Q: The target is an SCP domain-containing protein from Necator americanus.

Target sequence: MNASTITILAGLSLLFITTLTNKQVEEIPTSCTRVAGKNYIKPTLRGALHIIMKKESKFFRKYDCLLEKQAEVILNNNFKLKDDRVGCDGRSPLIREYERNKTGNGRKHKIFSEGIKEWMKEFNKTKCFGIYGCSLKQLNTSFHFACAFL

Starting minibinder: MSSAIRRAIRRIIRILERMIRRIFARLRRIVDGDDAGMSEEERLREVERLSQELHAAKVLKMIYKELLQ

Here is the predicted structure of the unmutated complex.
Amino acid sequence: MNASTITILAGLSLLFITTLTNKQVEEIPTSCTRVAGKNYIKPTLRGALHIIMKKESKFFRKYDCLLEKQAEVILNNNFKLKDDRVGCDGRSPLIREYERNKTGNGRKHKIFSEGIKEWMKEFNKTKCFGIYGCSLKQLNTSFHFACAFL
Amino acid sequence: MSSAIRRAIRRIIRILERMIRRIFARLRRIVDGDDAGMSEEERLREVERLSQELHAAKVLKMIYKELLQ
Repeated sequence: MNASTITILAGLSLLFITTLTNKQVEEIPTSCTRVAGKNYIKPTLRGALHIIMKKESKFFRKYDCLLEKQAEVILNNNFKLKDDRVGCDGRSPLIREYERNKTGNGRKHKIFSEGIKEWMKEFNKTKCFGIYGCSLKQLNTSFHFACAFL
Repeated sequence: MSSAIRRAIRRIIRILERMIRRIFARLRRIVDGDDAGMSEEERLREVERLSQELHAAKVLKMIYKELLQ
């Protein structure tokens, strides 16, 4: 076997895959304004969060603007309403919150990855639809991150 | 399948894994605002581009991993 044949096979595979990629199924909305009234998290952060969610979970693949709104409501109400369900119940959104003090540079990506990773350790997905939405509240000394899952 | 082809496929998988690591490194810089001079619109377009590249790299990696089995 020669390197030319392997190189050609790799090149053809790349061309074939790029023509078959379907962006619509895994696309994330560029804006939540139409569906939920406004963007409750910056669109750039929503896009990055979605990439991180797909890295940490093989199940939550679809972003939902109404769940983003619900996450914002949770962050704004200051209720310490702890959602102690171990996973989805097939009916109401499951709420998860994560708070971290700011330290050093580059902290936003860490709160996304750390929060999601912590939640997914014991997350029972049996009755989930694979849908989620999130918001982030930036305070003086901390980040407060929340997601709603269905 | 011959050992030479198998070794070449593993090389391609390593290249794809390196691409994926670079994509996440770029994403972290954008999220944290380390790229001075980029507008929010430019940041969003770059995140959208990275998402597409990541999807393609992951699909290719999966296909090549299946060929090894």

A: All structures and outcomes discussed here are computed predictions, unverified by measurement.

Q: The binder's Ala4 has no steady target contact. Would you expect A4E to loosen the hold?

A: No, the predicted hold is about unchanged. Glu4 finds no steady partner either, which probably explains it. The starting design stays.

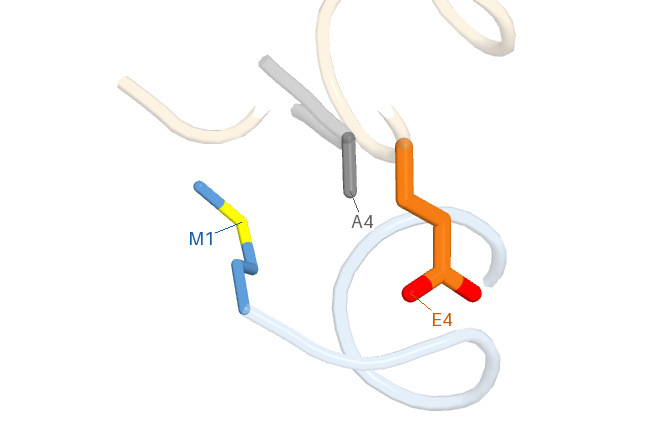
A4E near target Met1, with the old side chain gray, the new one orange and target residues blue. The close-ups each come from a single predicted structure, whose polar contacts are dashed; the text follows the consensus of the predictions, so the two can differ.

Q: The binder's Glu48 grazes target Thr30. What does E48R do to binding?

A: It enhances predicted binding and is kept. Arg48 lightly touches target Glu26, Ile28 and Thr30. A positive charge probably suits the neighborhood of Glu26 better than a negative one.

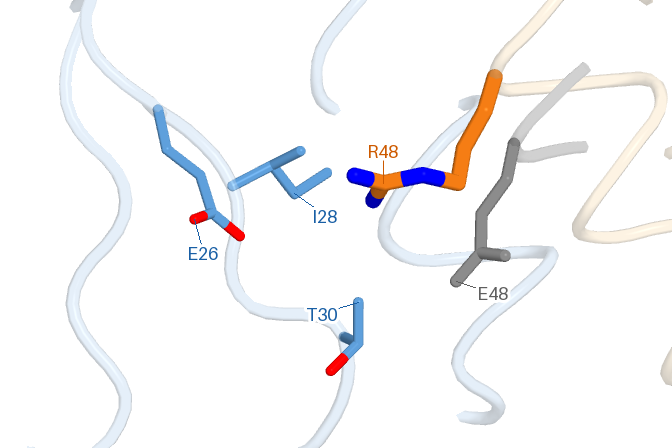
E48R with target Glu26, Ile28 and Thr30.

Q: Binder Arg28 rests against target His109, and binder Arg43 against target Thr44. How does R28K+R43Y fare against the best design so far?

A: It fares far worse in the prediction and is dropped. The binder cannot be placed reliably, and neither replacement can be blamed alone.

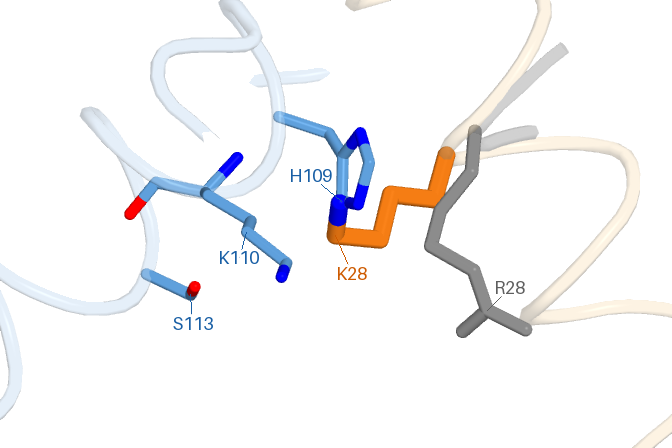
R28K, overlaid on the earlier design's pose, with target His109, Lys110 and Ser113.

Q: The binder's Leu54 only brushes target Ile51. Does L54Q reduce the hold?

A: No, the modelled hold becomes firmer, and L54Q is carried forward. Gln54 lies against target Ile51 and Lys54, hydrogen bonding to Lys54 and the Ile51 backbone. Binder Phe24 and Leu27 also gain contact with target Ile52. The amide likely helps by making bonds that leucine's side chain cannot.

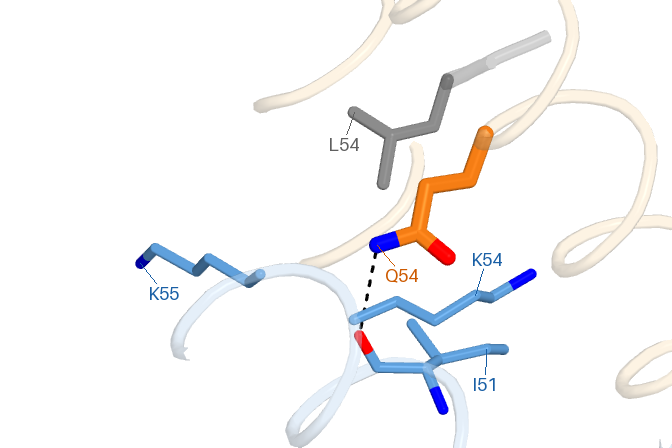
L54Q with target Ile51, Lys54 and Lys55.

Q: Binder Glu40 hydrogen bonds to target Thr44, while binder Glu53 skims target Ile17 and Thr21. What's the effect of E40H+E53A?

A: Strongly negative, as computed, so both are dropped. No dependable binding arrangement emerges. Losing the Thr44 bond may matter, but the two effects cannot be separated.

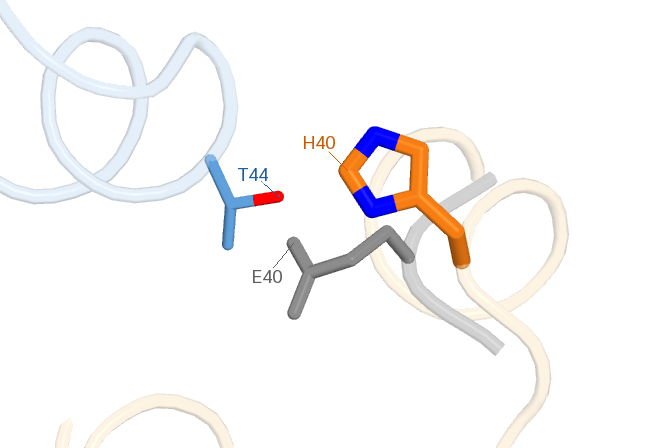
E40H, overlaid on the earlier design's pose, with target Thr44.

Q: The binder's Val47 sits against target Gly47. Does V47M push affinity up or down?

A: Predicted affinity goes far down, and valine stays. The binder's placement becomes uncertain. Glycine lets a neighboring helix approach closely, so there may be no room for the longer methionine.

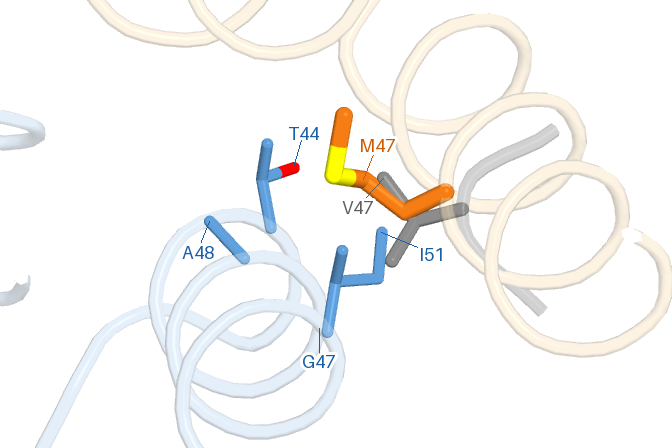
V47M with target Thr44, Gly47, Ala48 and Ile51.

Q: The binder's Leu44 leans on target Pro43. Would you expect L44I to loosen the hold?

A: No, the computed hold is much the same. Ile44 also meets target Pro43, suggesting that either hydrophobic shape serves. Leucine is retained.

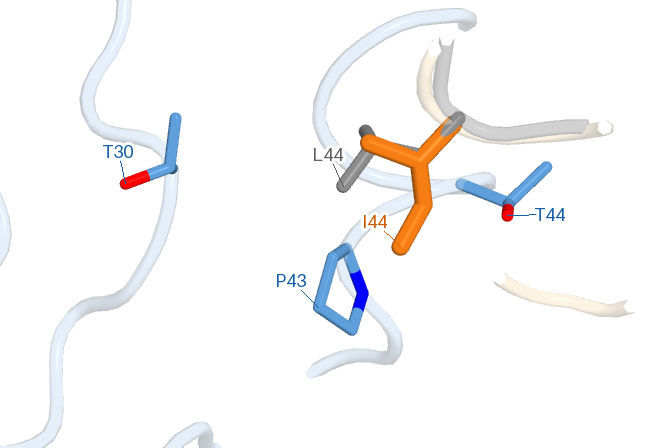
L44I with target Thr30, Pro43 and Thr44.

Q: In the best design so far, binder Ala4 touches target Met1, and binder Ala57 has no steady partner. What does A4Y+A57I do?

A: It enhances predicted binding, and both are kept. Tyr4 lies against target Asn2 and Thr5, hydrogen bonding to Asn2 and to the backbone of Asn2 and Ala3. Ile57 reaches target Ile17. The gain could come from the new bonds, the added hydrophobic contact or both.

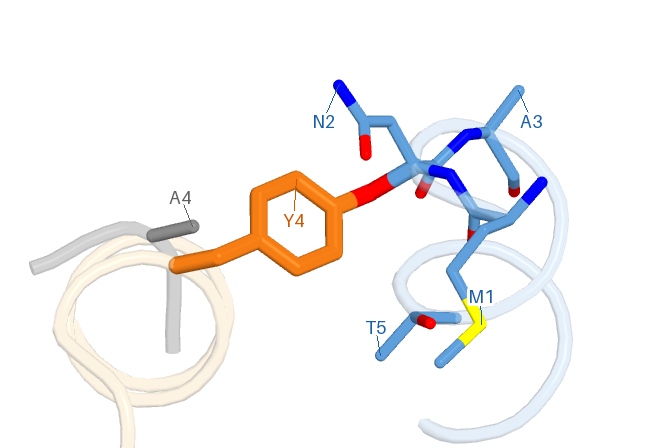
A4Y with target Met1, Asn2, Ala3 and Thr5.

Q: Y4A removes that tyrosine from beside target Asn2, Ala3 and Thr5. How does this design compare with the best design so far?

A: It fares about equally in the prediction, although Ala4 makes no steady contact. This suggests that binder Ile57 supplies most of the preceding gain. The design with Tyr4 remains the reference.

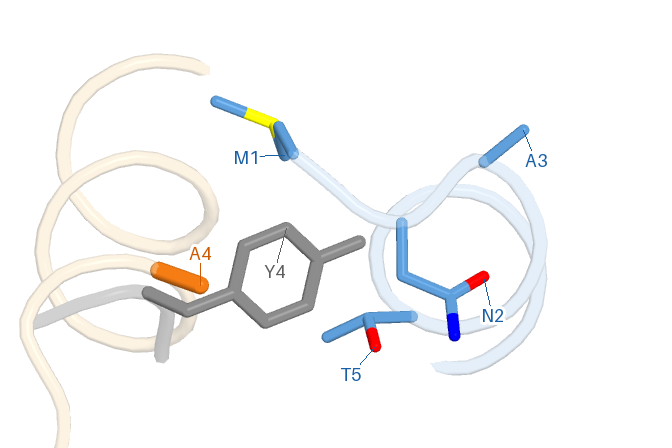
Y4A with target Met1, Asn2, Ala3 and Thr5.

Q: The binder's Gln54 hydrogen bonds to target Lys54 and the Ile51 backbone. Does Q54E reduce the hold?

A: Yes, the predicted hold is greatly reduced, so glutamine stays. Glu54 keeps no steady contact, despite the target's nearby lysines. Glutamate cannot donate a hydrogen bond to a backbone carbonyl, and its charge may be costly to bury here.

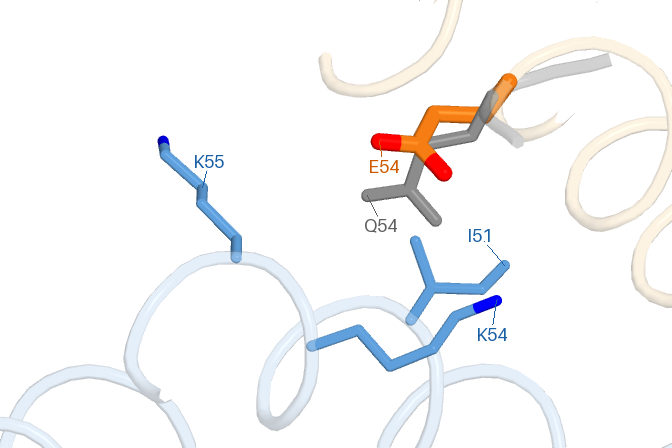
Q54E with target Ile51, Lys54 and Lys55.

Q: The binder's Arg49 just reaches target Thr21. What's the effect of R49Q?

A: Neutral, as modelled. Gln49 touches target Thr21 just as lightly, so this position probably contributes little. Arginine is retained.

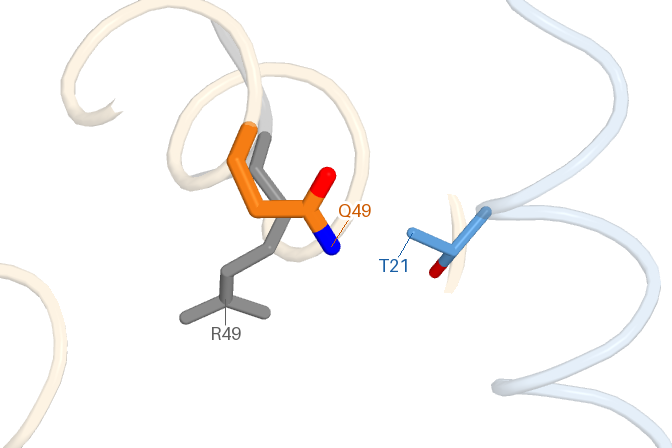
R49Q with target Thr21.

Q: The binder's Arg43 now only grazes target Thr44. Does R43T move affinity up or down?

A: Sharply down, by prediction, so it is dropped. Thr43 settles against target Thr44, but hydrogen bonds disappear between binder Glu40 and target Thr44, and between binder Ser51 and target Lys54. The binder may shift unfavorably, though arginine's own light contact does not explain so large a loss.

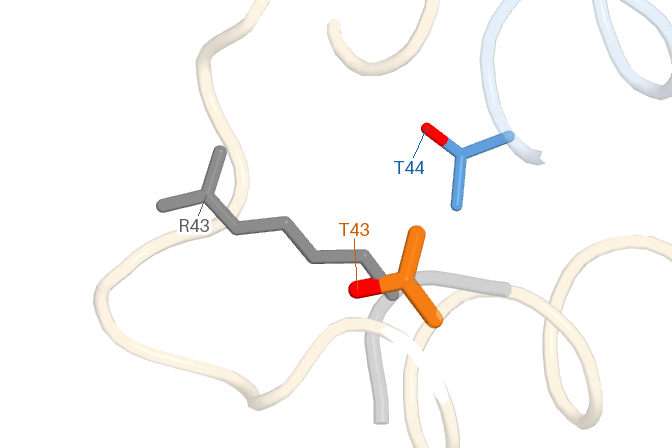
R43T with target Thr44.

Q: Binder Arg11 rests on target Ile6. Binder Gln52 contacts target Thr21 and Gln24 and hydrogen bonds to the Val25 backbone. Would you expect R11V+Q52N to loosen the hold?

A: No, the expected hold is about unchanged. Val11 still meets target Ile6. Asn52 still meets target Thr21 and Gln24, bonding instead to Glu26 and the Thr21 backbone. The new contacts plausibly stand in for the old. Neither replacement is kept.

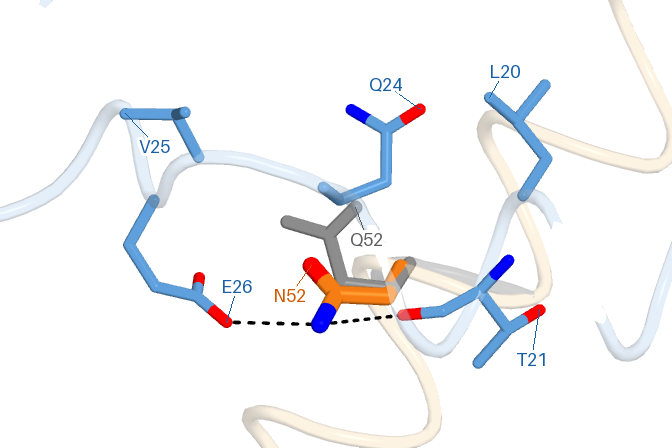
Q52N with target Thr21, Gln24, Val25 and Glu26.

Q: Binder Tyr4 bonds to target Asn2 and Ala3, and binder Gln54 to target Ile51 and Lys54. What does Y4A+Q54L do to binding?

A: It impairs predicted binding and is dropped. Ala4 merely brushes target Asn2, and Leu54 target Ile51. Because Y4A alone changes little, losing the glutamine's hydrogen bonds is the likelier cause.

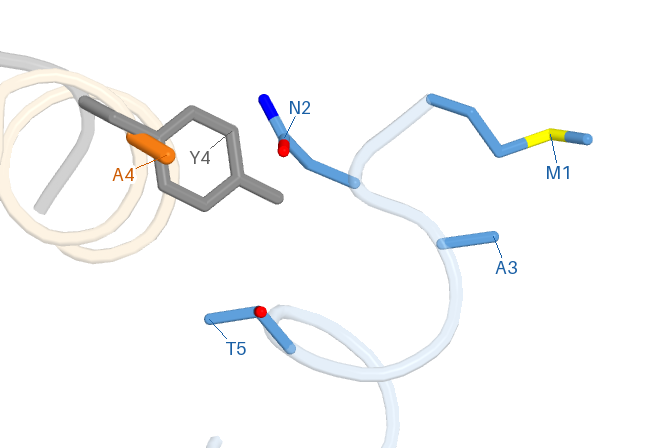
Y4A with target Met1, Asn2, Ala3 and Thr5.

Q: Binder Val31 nestles against target Leu45 and Lys108, and binder Glu40 bonds to target Thr44. How does V31F+E40S fare against the best design so far?

A: It is predicted to fare far worse, with no trustworthy placement, and is dropped. Phenylalanine may be too bulky, or serine too short to reach target Thr44. This design cannot distinguish the two.

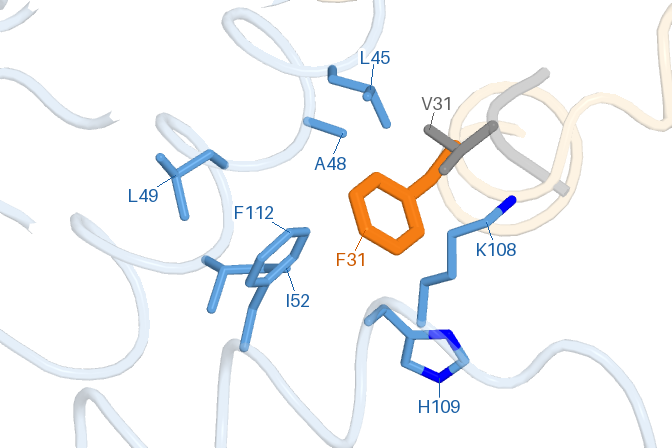
V31F with target Leu45, Ala48, Lys108 and His109.

Q: Binder Arg28 lies against target His109, and binder Val47 against target Gly47. Does R28L+V47I reduce the hold?

A: Yes, the computed hold is much weaker, and neither is kept. Leu28 still meets target His109, and Ile47 touches target Thr44 and Gly47, but binder Ile12, Met19 and Leu27 lose hydrophobic contacts. Extra bulk at binder position 47 could displace the helices, consistent with V47M, though losing Arg28 may also matter.

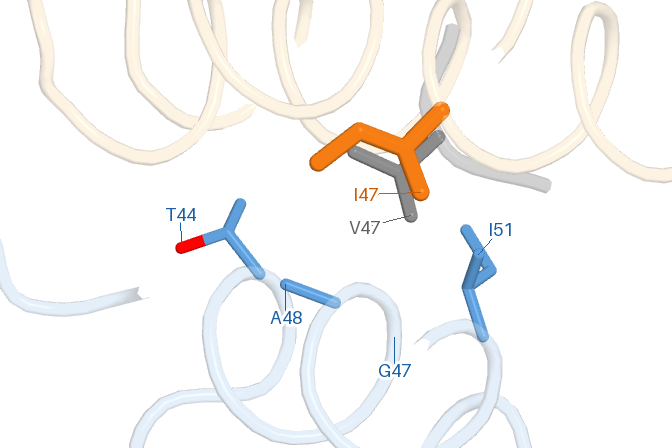
V47I with target Thr44, Gly47, Ala48 and Ile51.

Q: The binder's Gln52 touches target Thr21 and Gln24 and bonds to the Val25 backbone. Does Q52T push affinity up or down?

A: Neither direction, the prediction suggests. Thr52 stays against target Thr21 and Gln24 without the backbone bond, so that bond appears dispensable. Glutamine is retained.

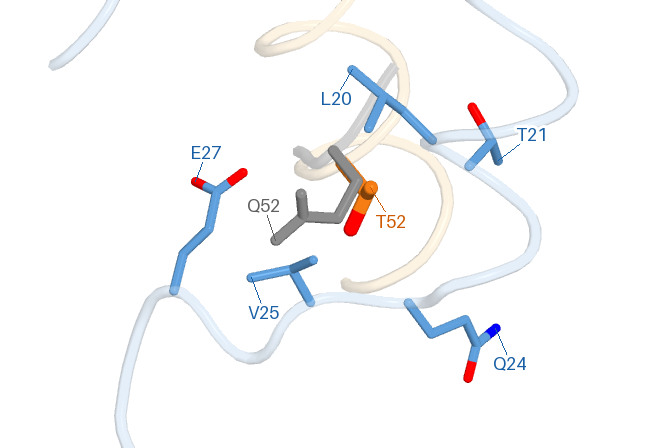
Q52T with target Thr21, Gln24 and Val25.

Q: Which design is best overall?

A: The one carrying A4Y+E48R+L54Q+A57I. It is predicted to bind far better than the start, with a confidently modelled interface.

Final sequence: MSSYIRRAIRRIIRILERMIRRIFARLRRIVDGDDAGMSEEERLREVRRLSQEQHAIKVLKMIYKELLQ

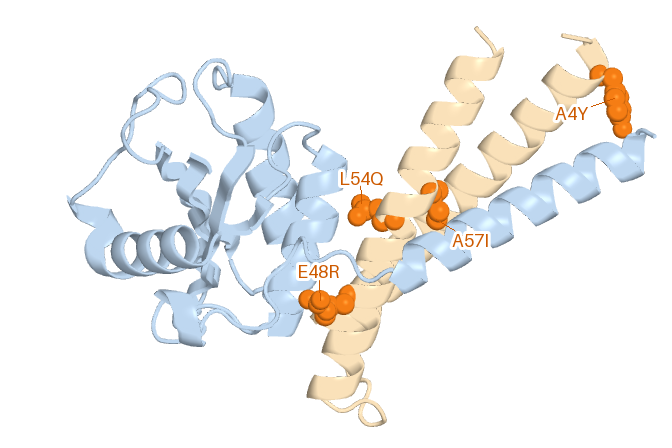
The final complex, with the target pale blue, the binder pale orange and side chains that differ from the start as orange spheres.

Q: What does this target want from a binder?

A: The predictions favor a neutral amide at binder position 54 to bond with target Ile51 and Lys54, and probably a larger hydrophobic residue than alanine at binder position 57 to cover target Ile17. They also favor arginine at binder position 48, which in the final design forms a salt bridge with target Glu26 and bonds to the Ile28 backbone.

Around these, binder Phe24 and Leu27 cover target Ile51 and Ile52, binder Leu60 covers target Phe16 and Ile17, and binder Asp32 bonds to target Lys108 and His109, though no replacement tests these positions. Binder positions 4, 11, 44, 49 and 52 tolerate the alternatives tried.

In the binder, the predictions favor keeping a compact valine at 47 and arginine at 43, and avoiding glutamate or leucine at 54. Keeping its Arg28, Val31, Glu40 and Glu53 also looks prudent, although that evidence comes only from paired replacements.